# Mutating a minibinder against a tRNA synthase domain

The target is the tRNA(Ile)-lysidine/2-thiocytidine synthase N-terminal domain-containing protein from a candidate division WOR-3 bacterium.

Target sequence: MFEIAHENGFKKIAFGHTRDDAVVTFIMNIFYHGEVSTLKPIQDFFDGEIIMLRPMYYVREAEIENFLRREGIEYTENPCPYKNQTRRFRIKEMIESFPDGMNNVYKAMFNIKKEYLP

Starting binder: MTIKEKFKKVLLKEGSDVILINSDGKKYGLPATKEYLKDPKKLKKIFKAALVILFSNKPVDVKEVLN

Predicted structure:
């Protein structure tokens, strides 16, 4: 992917990751890596030669679905950019099993209470 | 903030083509210049094209989508 951008002289590569993807990744990193981290909306590589963008980062999957339906555009489900689809699916189902779970996890990504951490 | 404004927020920076890659691995170049993104008509077209490209499993004719 990055080799293709470099070979063609493009600086920016855009991925379809959404707000929901960032939420799921945040929880996955906690469970599988013991890390508090997630996807970034913009990330540069090779000292700024290549910039990875996630234009839908602040957009929920439901918002995308609603927009496409209003425009009469058919789409497939968000293609999985990750090889660990089973783990991501289970984590997403778990988050969605809590009332407002996706939104509360999203808020938590920006609302760390350091005074209540070791 | 509207859905298109959330999209624009991430894309604003220096003017260069942005490569989008759909699920089938096909690559598409879209303009992401400030001038393009500030024009509401062009922003809507670019946003629709980006959605079709990013969430499509099939080849996309970018010229048709941007028209």
């Amino acid at each position: 992917m990055f080799e293709i951008a470099h070979e063609n002289g493009f600086k920016k590569i855009a991925f379809g990751h959404t707000r929901d993807d960032a939420v799921v990744t945040f929880i996955m990193n906690i469970f599988y890596h013991g890390e508090v981290s997630t996807l970034k909306p913009i990330q540069d590589f090779f000292d700024g030669e290549i910039i990875m963008l996630r234009p839908m980062y602040y957009v929920r999957e439901a918002e995308i679905e609603n927009f496409l339906r209003r425009e009469g555009i058919e789409y497939t489900e968000n293609p999985c950019p990750y090889k660990n689809q089973t783990r991501r699916f289970r984590i997403k189902e778990m988050i969605e099993s809590f009332p407002d779970g996706m939104n509360n996890v999203y808020k938590a990504m920006f609302n760390i209470k350091k005074e209540y951490l070791p | 903030m509207t859905i298109k404004e959330k999209f624009k927020k991430v894309l604003l920076k220096e003017g260069s083509d942005v490569i989008l890659i759909n699920s089938d691995g096909k690559k598409y170049g879209l303009p992401a210049t400030k001038e393009y993104l500030k024009d509401p008509k062009k922003l809507k077209k670019i946003f629709k094209a980006a959605l079709v490209i990013l969430f499509s499993n099939k080849p996309v004719d970018v010229k048709e989508v941007l028209n």

All structures and binding effects here are computed, not measured.

## Lys13→Asp + Lys48→Tyr + Phe55→Ser

Binder Lys13 grazes the target, Lys48 pairs with target Glu71, and Phe55 nestles among target residues including Met56, Ile64 and Tyr75. How does this mutant fare?

Prediction: It ranks worse. Tyr48 trades the salt bridge for packing, while Ser55 keeps only target Tyr75. Losing the ring probably leaves a hydrophobic pocket underfilled.

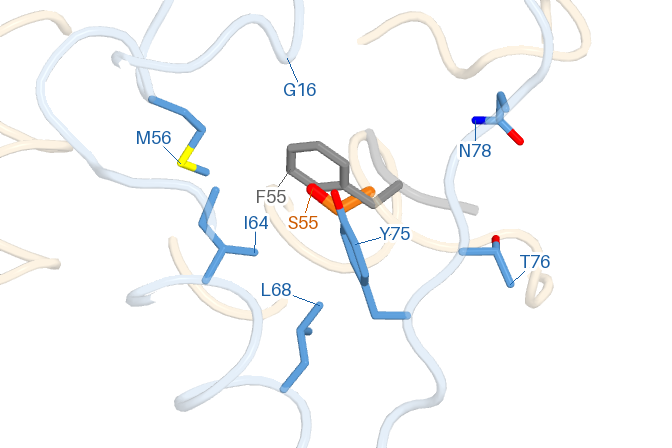
Phe55→Ser (old side chain gray, new orange) near target Met56, Ile64 and Tyr75 (blue). Here and below, any dashes link polar atoms that lie close in one sampled model; some don't hold up in repeat predictions, and the text doesn't count them.

## Ser16→Asp + Ile19→Ala + Asn57→Lys

Binder Ile19 touches target Phe10 and makes backbone hydrogen bonds with Lys12 and Ala14; binder Ser16 and Asn57 are peripheral. What follows from replacing them?

Prediction: Predicted binding is weaker. Ala19 keeps those contacts and Asp16 gains a salt bridge to target Lys12. Packing lost elsewhere, at target Met56 and Ile73, may outweigh that gain.

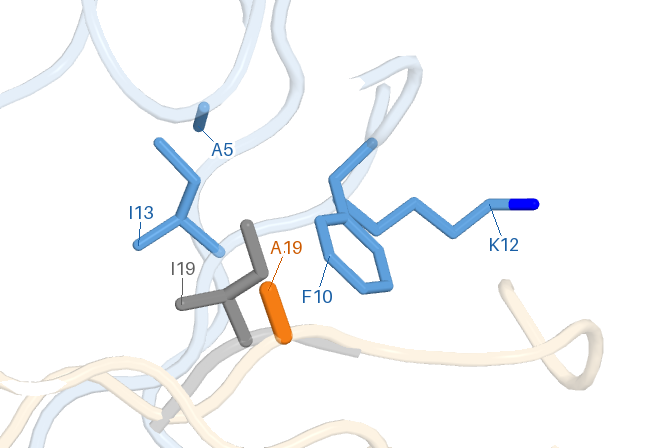
Ile19→Ala beside target Phe10, Lys12 and Ile13.

## Val10→Gly + Glu14→Arg + Phe47→Tyr

Binder Val10 meets target Pro41, Pro55 and Tyr58, Glu14 hydrogen-bonds through its backbone to target Lys12, and Phe47 covers target Met56 and Phe67. What do these mutations do?

Prediction: They are predicted to diminish binding greatly, and the mutant cannot be placed reliably. Glycine may both remove packing and loosen the first helix.

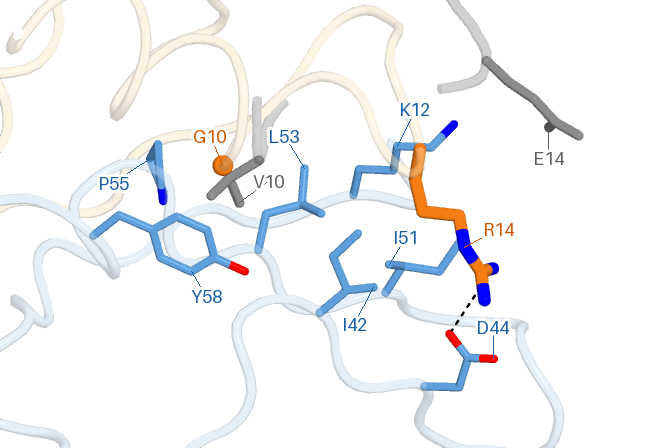
Val10→Gly + Glu14→Arg near target Lys12, Pro55 and Tyr58.

## Val10→Phe + Val18→Gln + Ser23→Ile

What if binder Val10 grows instead, alongside changes to Val18, which contacts target Lys12 and Leu53, and Ser23, which contacts target Pro79?

Prediction: The mutant ranks far worse, with no dependable binding geometry. Phenylalanine may crowd a small site, and glutamine may suit nonpolar packing poorly.

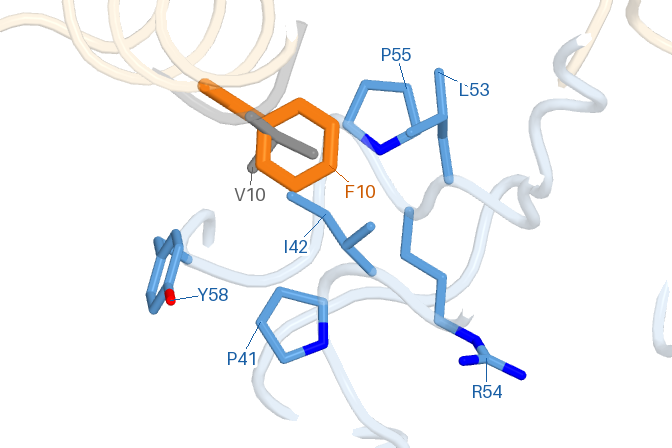
Val10→Phe near target Pro41, Pro55 and Tyr58.

## Ile3→Met + Ile19→Asp + Leu54→Phe

In the binder's first helix, Ile3 touches target Val59 and Glu63; in its third, Leu54 touches target Phe15 and Gly16. What happens when both change with strand residue Ile19?

Prediction: Predicted binding is stronger, and this becomes the working design. Met3 additionally reaches target Ile64 and Phe67, and Phe54 adds target Ala14 and Met56. Asp19 loses target Phe10 but retains the backbone bonds. Fuller hydrophobic packing is a plausible cause, though no mutation is isolated.

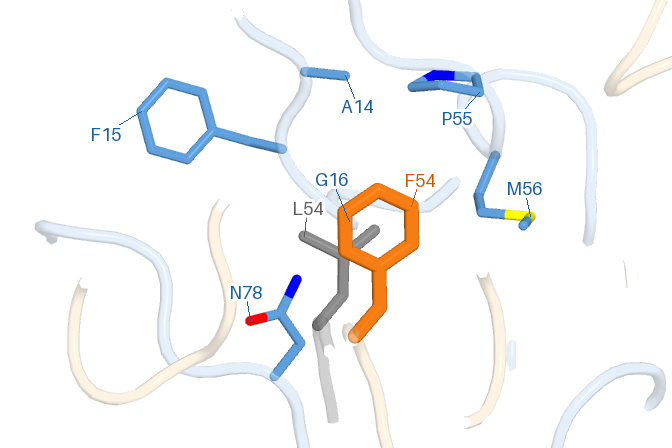
Leu54→Phe near target Ala14, Phe15, Gly16 and Met56.

## Met3→Ser + Asn22→Arg + Ser56→Lys

Binder Met3 now spans target Val59, Glu63, Ile64 and Phe67, whereas binder Asn22 and Ser56 make little contact. How does this trio compare?

Prediction: The modelled interaction gets weaker. Ser3 reaches only target Val59, and neither new positive charge finds a steady partner. Serine seems too short and polar here.

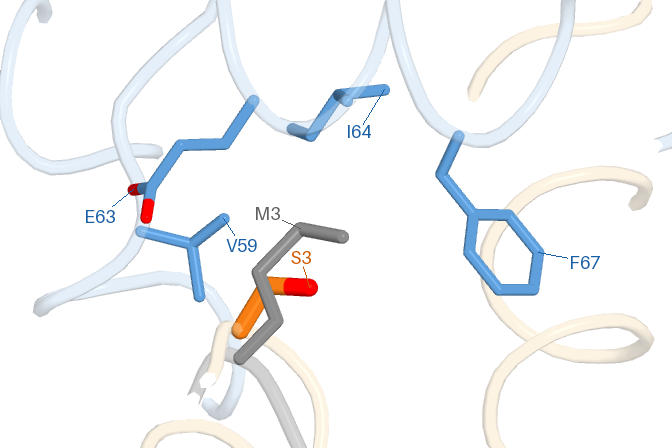
Met3→Ser near target Val59, Glu63, Ile64 and Phe67.

## Leu11→Asn + Phe47→Pro + Val52→Pro

Binder Leu11 rests against target Pro55, Phe47 against target Met56 and Phe67, and Val52 against target Ile73. What comes of mutating these helical positions?

Prediction: Predicted binding is sharply reduced, and the binder's placement is uncertain. Proline cannot donate a backbone hydrogen bond, so two probably disrupt the third helix.

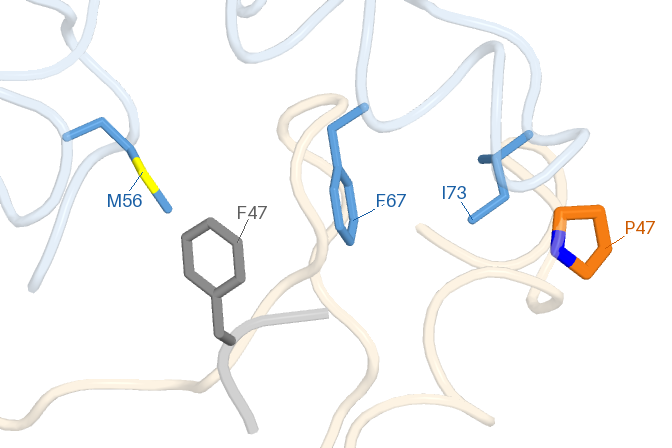
Phe47→Pro, overlaid on the working design's pose, near target Met56, Phe67 and Ile73.

## Val10→Ala + Lys48→Leu + Phe54→Tyr

Binder Val10 adjoins target Pro55, Lys48 pairs with target Glu71, and Phe54 lies over target Phe15, Gly16 and Met56. Which way does this mutant go?

Prediction: It ranks far worse and yields no trustworthy complex. Reduced packing, loss of the salt-bridging charge and a buried hydroxyl could each contribute.

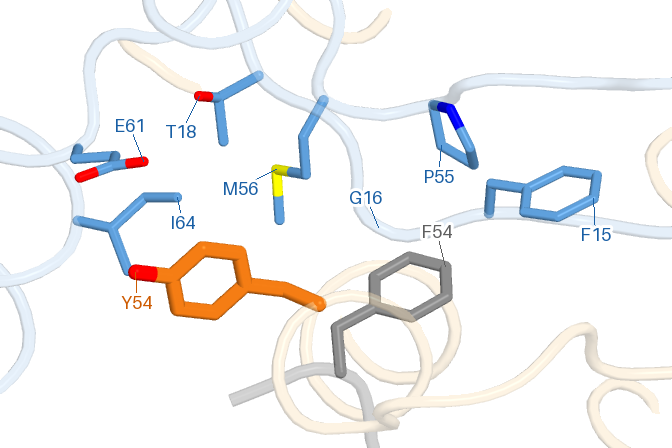
Phe54→Tyr near target Phe15, Gly16 and Met56.

## Lys6→Arg + Asn22→Tyr + Phe55→Pro

Binder Lys6 engages target Tyr58 and Glu63, Asn22 has no steady partner, and Phe55 fills its pocket while bonding to target Thr76's backbone. What is the effect here?

Prediction: Predicted binding is much weaker. Arg6 preserves the polar contacts, but Pro55 only brushes target Gly16. The binder shifts and its Asp19 loses the strand pairing, plausibly because the pocket's anchor is gone.

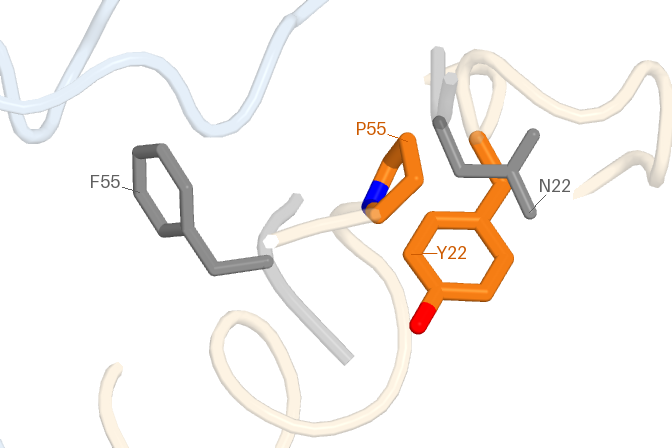
Phe55→Pro + Asn22→Tyr, with the working design overlaid on the mutant's pose.

## Met3→Trp + Ser16→Asp + Ser56→Tyr

Binder Met3 covers the patch around target Ile64, Ser16 hydrogen-bonds to target Lys12, and Ser56 skims target Ile73. How do two aromatics and an acid perform?

Prediction: Predicted binding is reduced. Tyr56 gains target Leu68 and Tyr75, but Trp3 retains only target Phe67, and binder Phe55 loses Tyr75. The added bulk may displace existing packing.

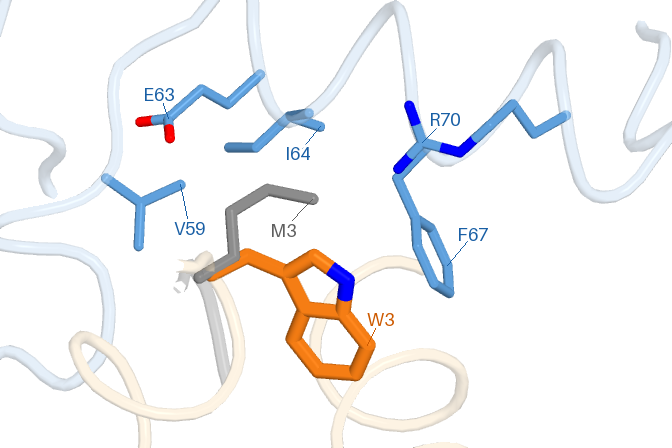
Met3→Trp near target Val59, Ile64 and Phe67.

## Met3→Ile + Asp19→Val + Lys26→Glu

Binder Asp19 holds target Lys12 and Ala14 through backbone alone, and binder Lys26 makes no lasting contact. What if they change while Met3 reverts?

Prediction: Predicted binding is essentially unchanged, so the working design stays. Ile3 misses target Ile64, while Val19 adds target Phe10 and keeps the backbone bonds. These effects may be small or may cancel.

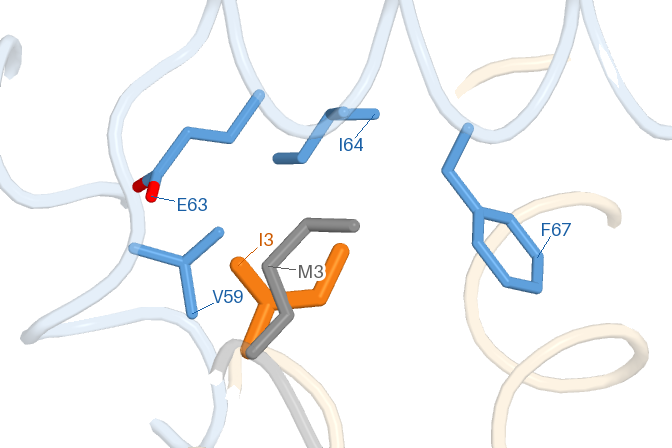
Met3→Ile near target Val59, Glu63, Ile64 and Phe67.

## Phe7→Trp + Lys27→Arg + Phe55→Gln

Binder Phe7 contacts target Pro55 and Met56, Lys27 sits near the like-charged target Lys11, and Phe55 occupies its pocket. Where does this mutant rank?

Prediction: It ranks far worse. Trp7 keeps both partners, but Gln55 retains only target Ile64 and Tyr75. A polar amide probably substitutes poorly for the ring.

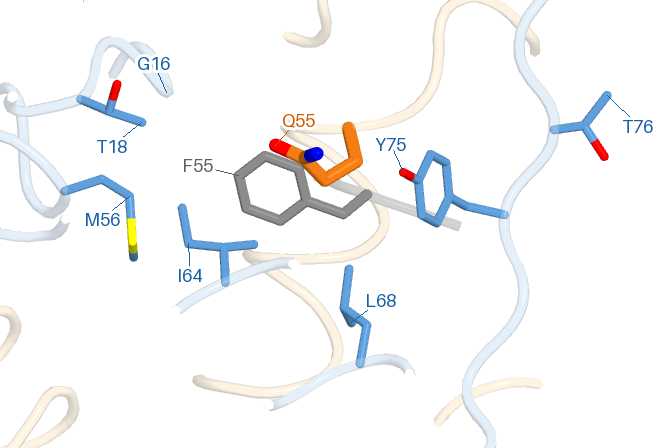
Phe55→Gln near target Met56, Ile64 and Tyr75.

## Lys6→Phe + Leu11→Val + Leu20→Phe

Binder Lys6 forms a salt bridge with target Glu63 and hydrogen-bonds to Tyr58's backbone. Binder Leu11 touches target Pro55, and Leu20 grazes target Ala14. What do nonpolar replacements bring?

Prediction: The modelled interaction gets much weaker. Phe6 and Phe20 both find packing, but position 6 loses its polar bonds and Val11 loses contact. Those losses likely outweigh the new aromatic surface.

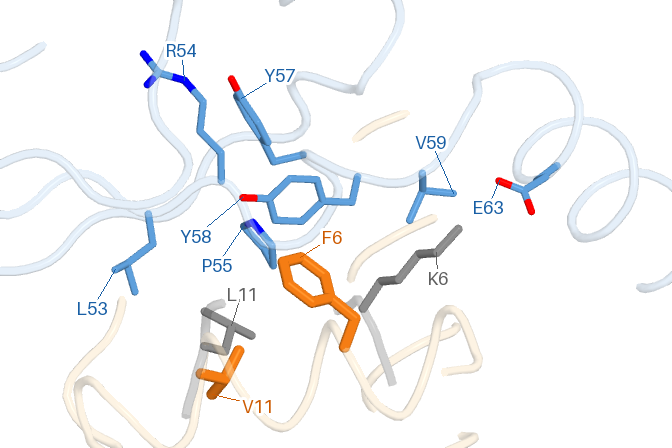
Lys6→Phe + Leu11→Val near target Pro55, Tyr58 and Glu63.

## Val10→Arg + Leu11→Ile + Leu20→Trp

Binder Val10 and Leu11 share target Pro55, while binder Leu20 lies near target Ala14. How does the complex respond?

Prediction: This mutant is predicted to diminish binding severely, leaving no reliable arrangement to inspect. Long, charged arginine probably fits valine's compact site badly.

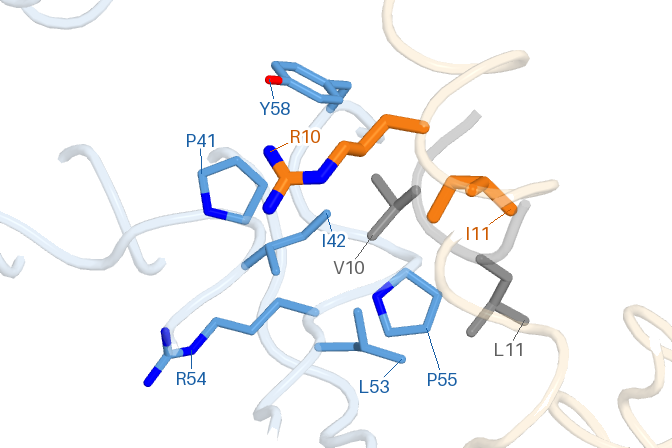
Val10→Arg + Leu11→Ile, overlaid on the working design's pose, near target Pro41, Pro55 and Tyr58.

## Phe7→Tyr + Ser16→Gly + Leu51→Arg

Binder Phe7 meets target Pro55 and Met56, Ser16 bonds to target Lys12, and Leu51 sits among target Met56, Ile64, Phe67 and Leu68. What results from changing them?

Prediction: Predicted binding is far weaker, with the docking unresolved. Burying arginine's charge among hydrophobic residues is a likely cause.

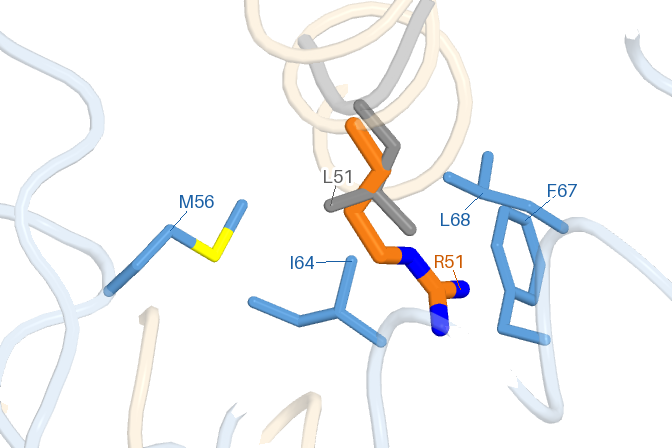
Leu51→Arg near target Met56, Ile64, Phe67 and Leu68.

## Gly15→Ala + Phe47→Leu + Val52→Leu

Binder Gly15 has no steady partner, Phe47 contacts target Met56 and Phe67, and Val52 contacts target Ile73. What do these aliphatic replacements do?

Prediction: Predicted binding is improved, and all three carry forward. Leu52 keeps target Ile73, Leu47 only skims target Met56, and binder Glu14, beside Ala15, gains target Leu53. The contacts do not clearly explain the gain; leucine's preference for helices may help.

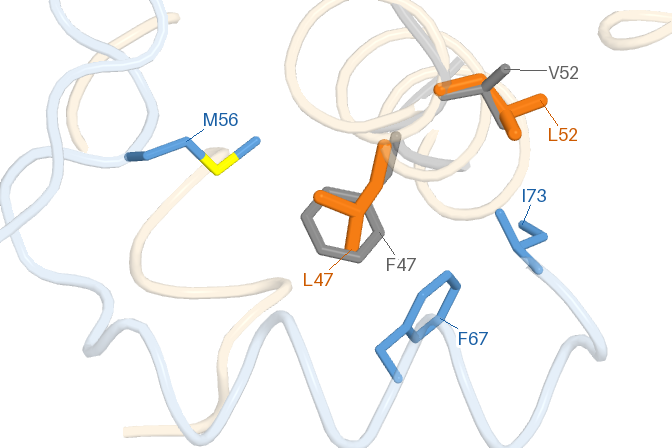
Phe47→Leu + Val52→Leu near target Met56, Phe67 and Ile73.

## What the predictions favor

The best design combines Ile3→Met + Gly15→Ala + Ile19→Asp + Phe47→Leu + Val52→Leu + Leu54→Phe. It ranks far better than the start, with a confidently modelled interface.

Final binder: MTMKEKFKKVLLKEASDVDLINSDGKKYGLPATKEYLKDPKKLKKILKAALLIFFSNKPVDVKEVLN

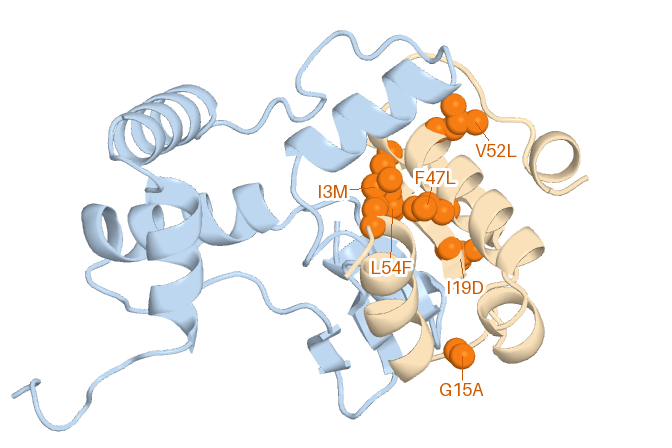
The final complex, with the target pale blue, the binder pale orange and the changed side chains as orange spheres.

The predictions favor hydrophobic coverage of the surface around target Met56, Ile64 and Phe67: binder phenylalanines at 54 and 55, leucine at 51, and methionine or isoleucine at 3. Around target Pro55 they favor binder Phe7, compact Val10 and Leu11, with positive side chains at 6 and 48 facing target Glu63 and Glu71. Binder positions 19 and 21 pair with the target's strand through their backbones, and that pairing survives varied side chains at 19.

Because mutations came in groups, individual blame remains an inference. Still, the predictions disfavor prolines in the binder's third helix, polar replacements at 51 or 55, serine or tryptophan at 3, and shrinking or enlarging Val10.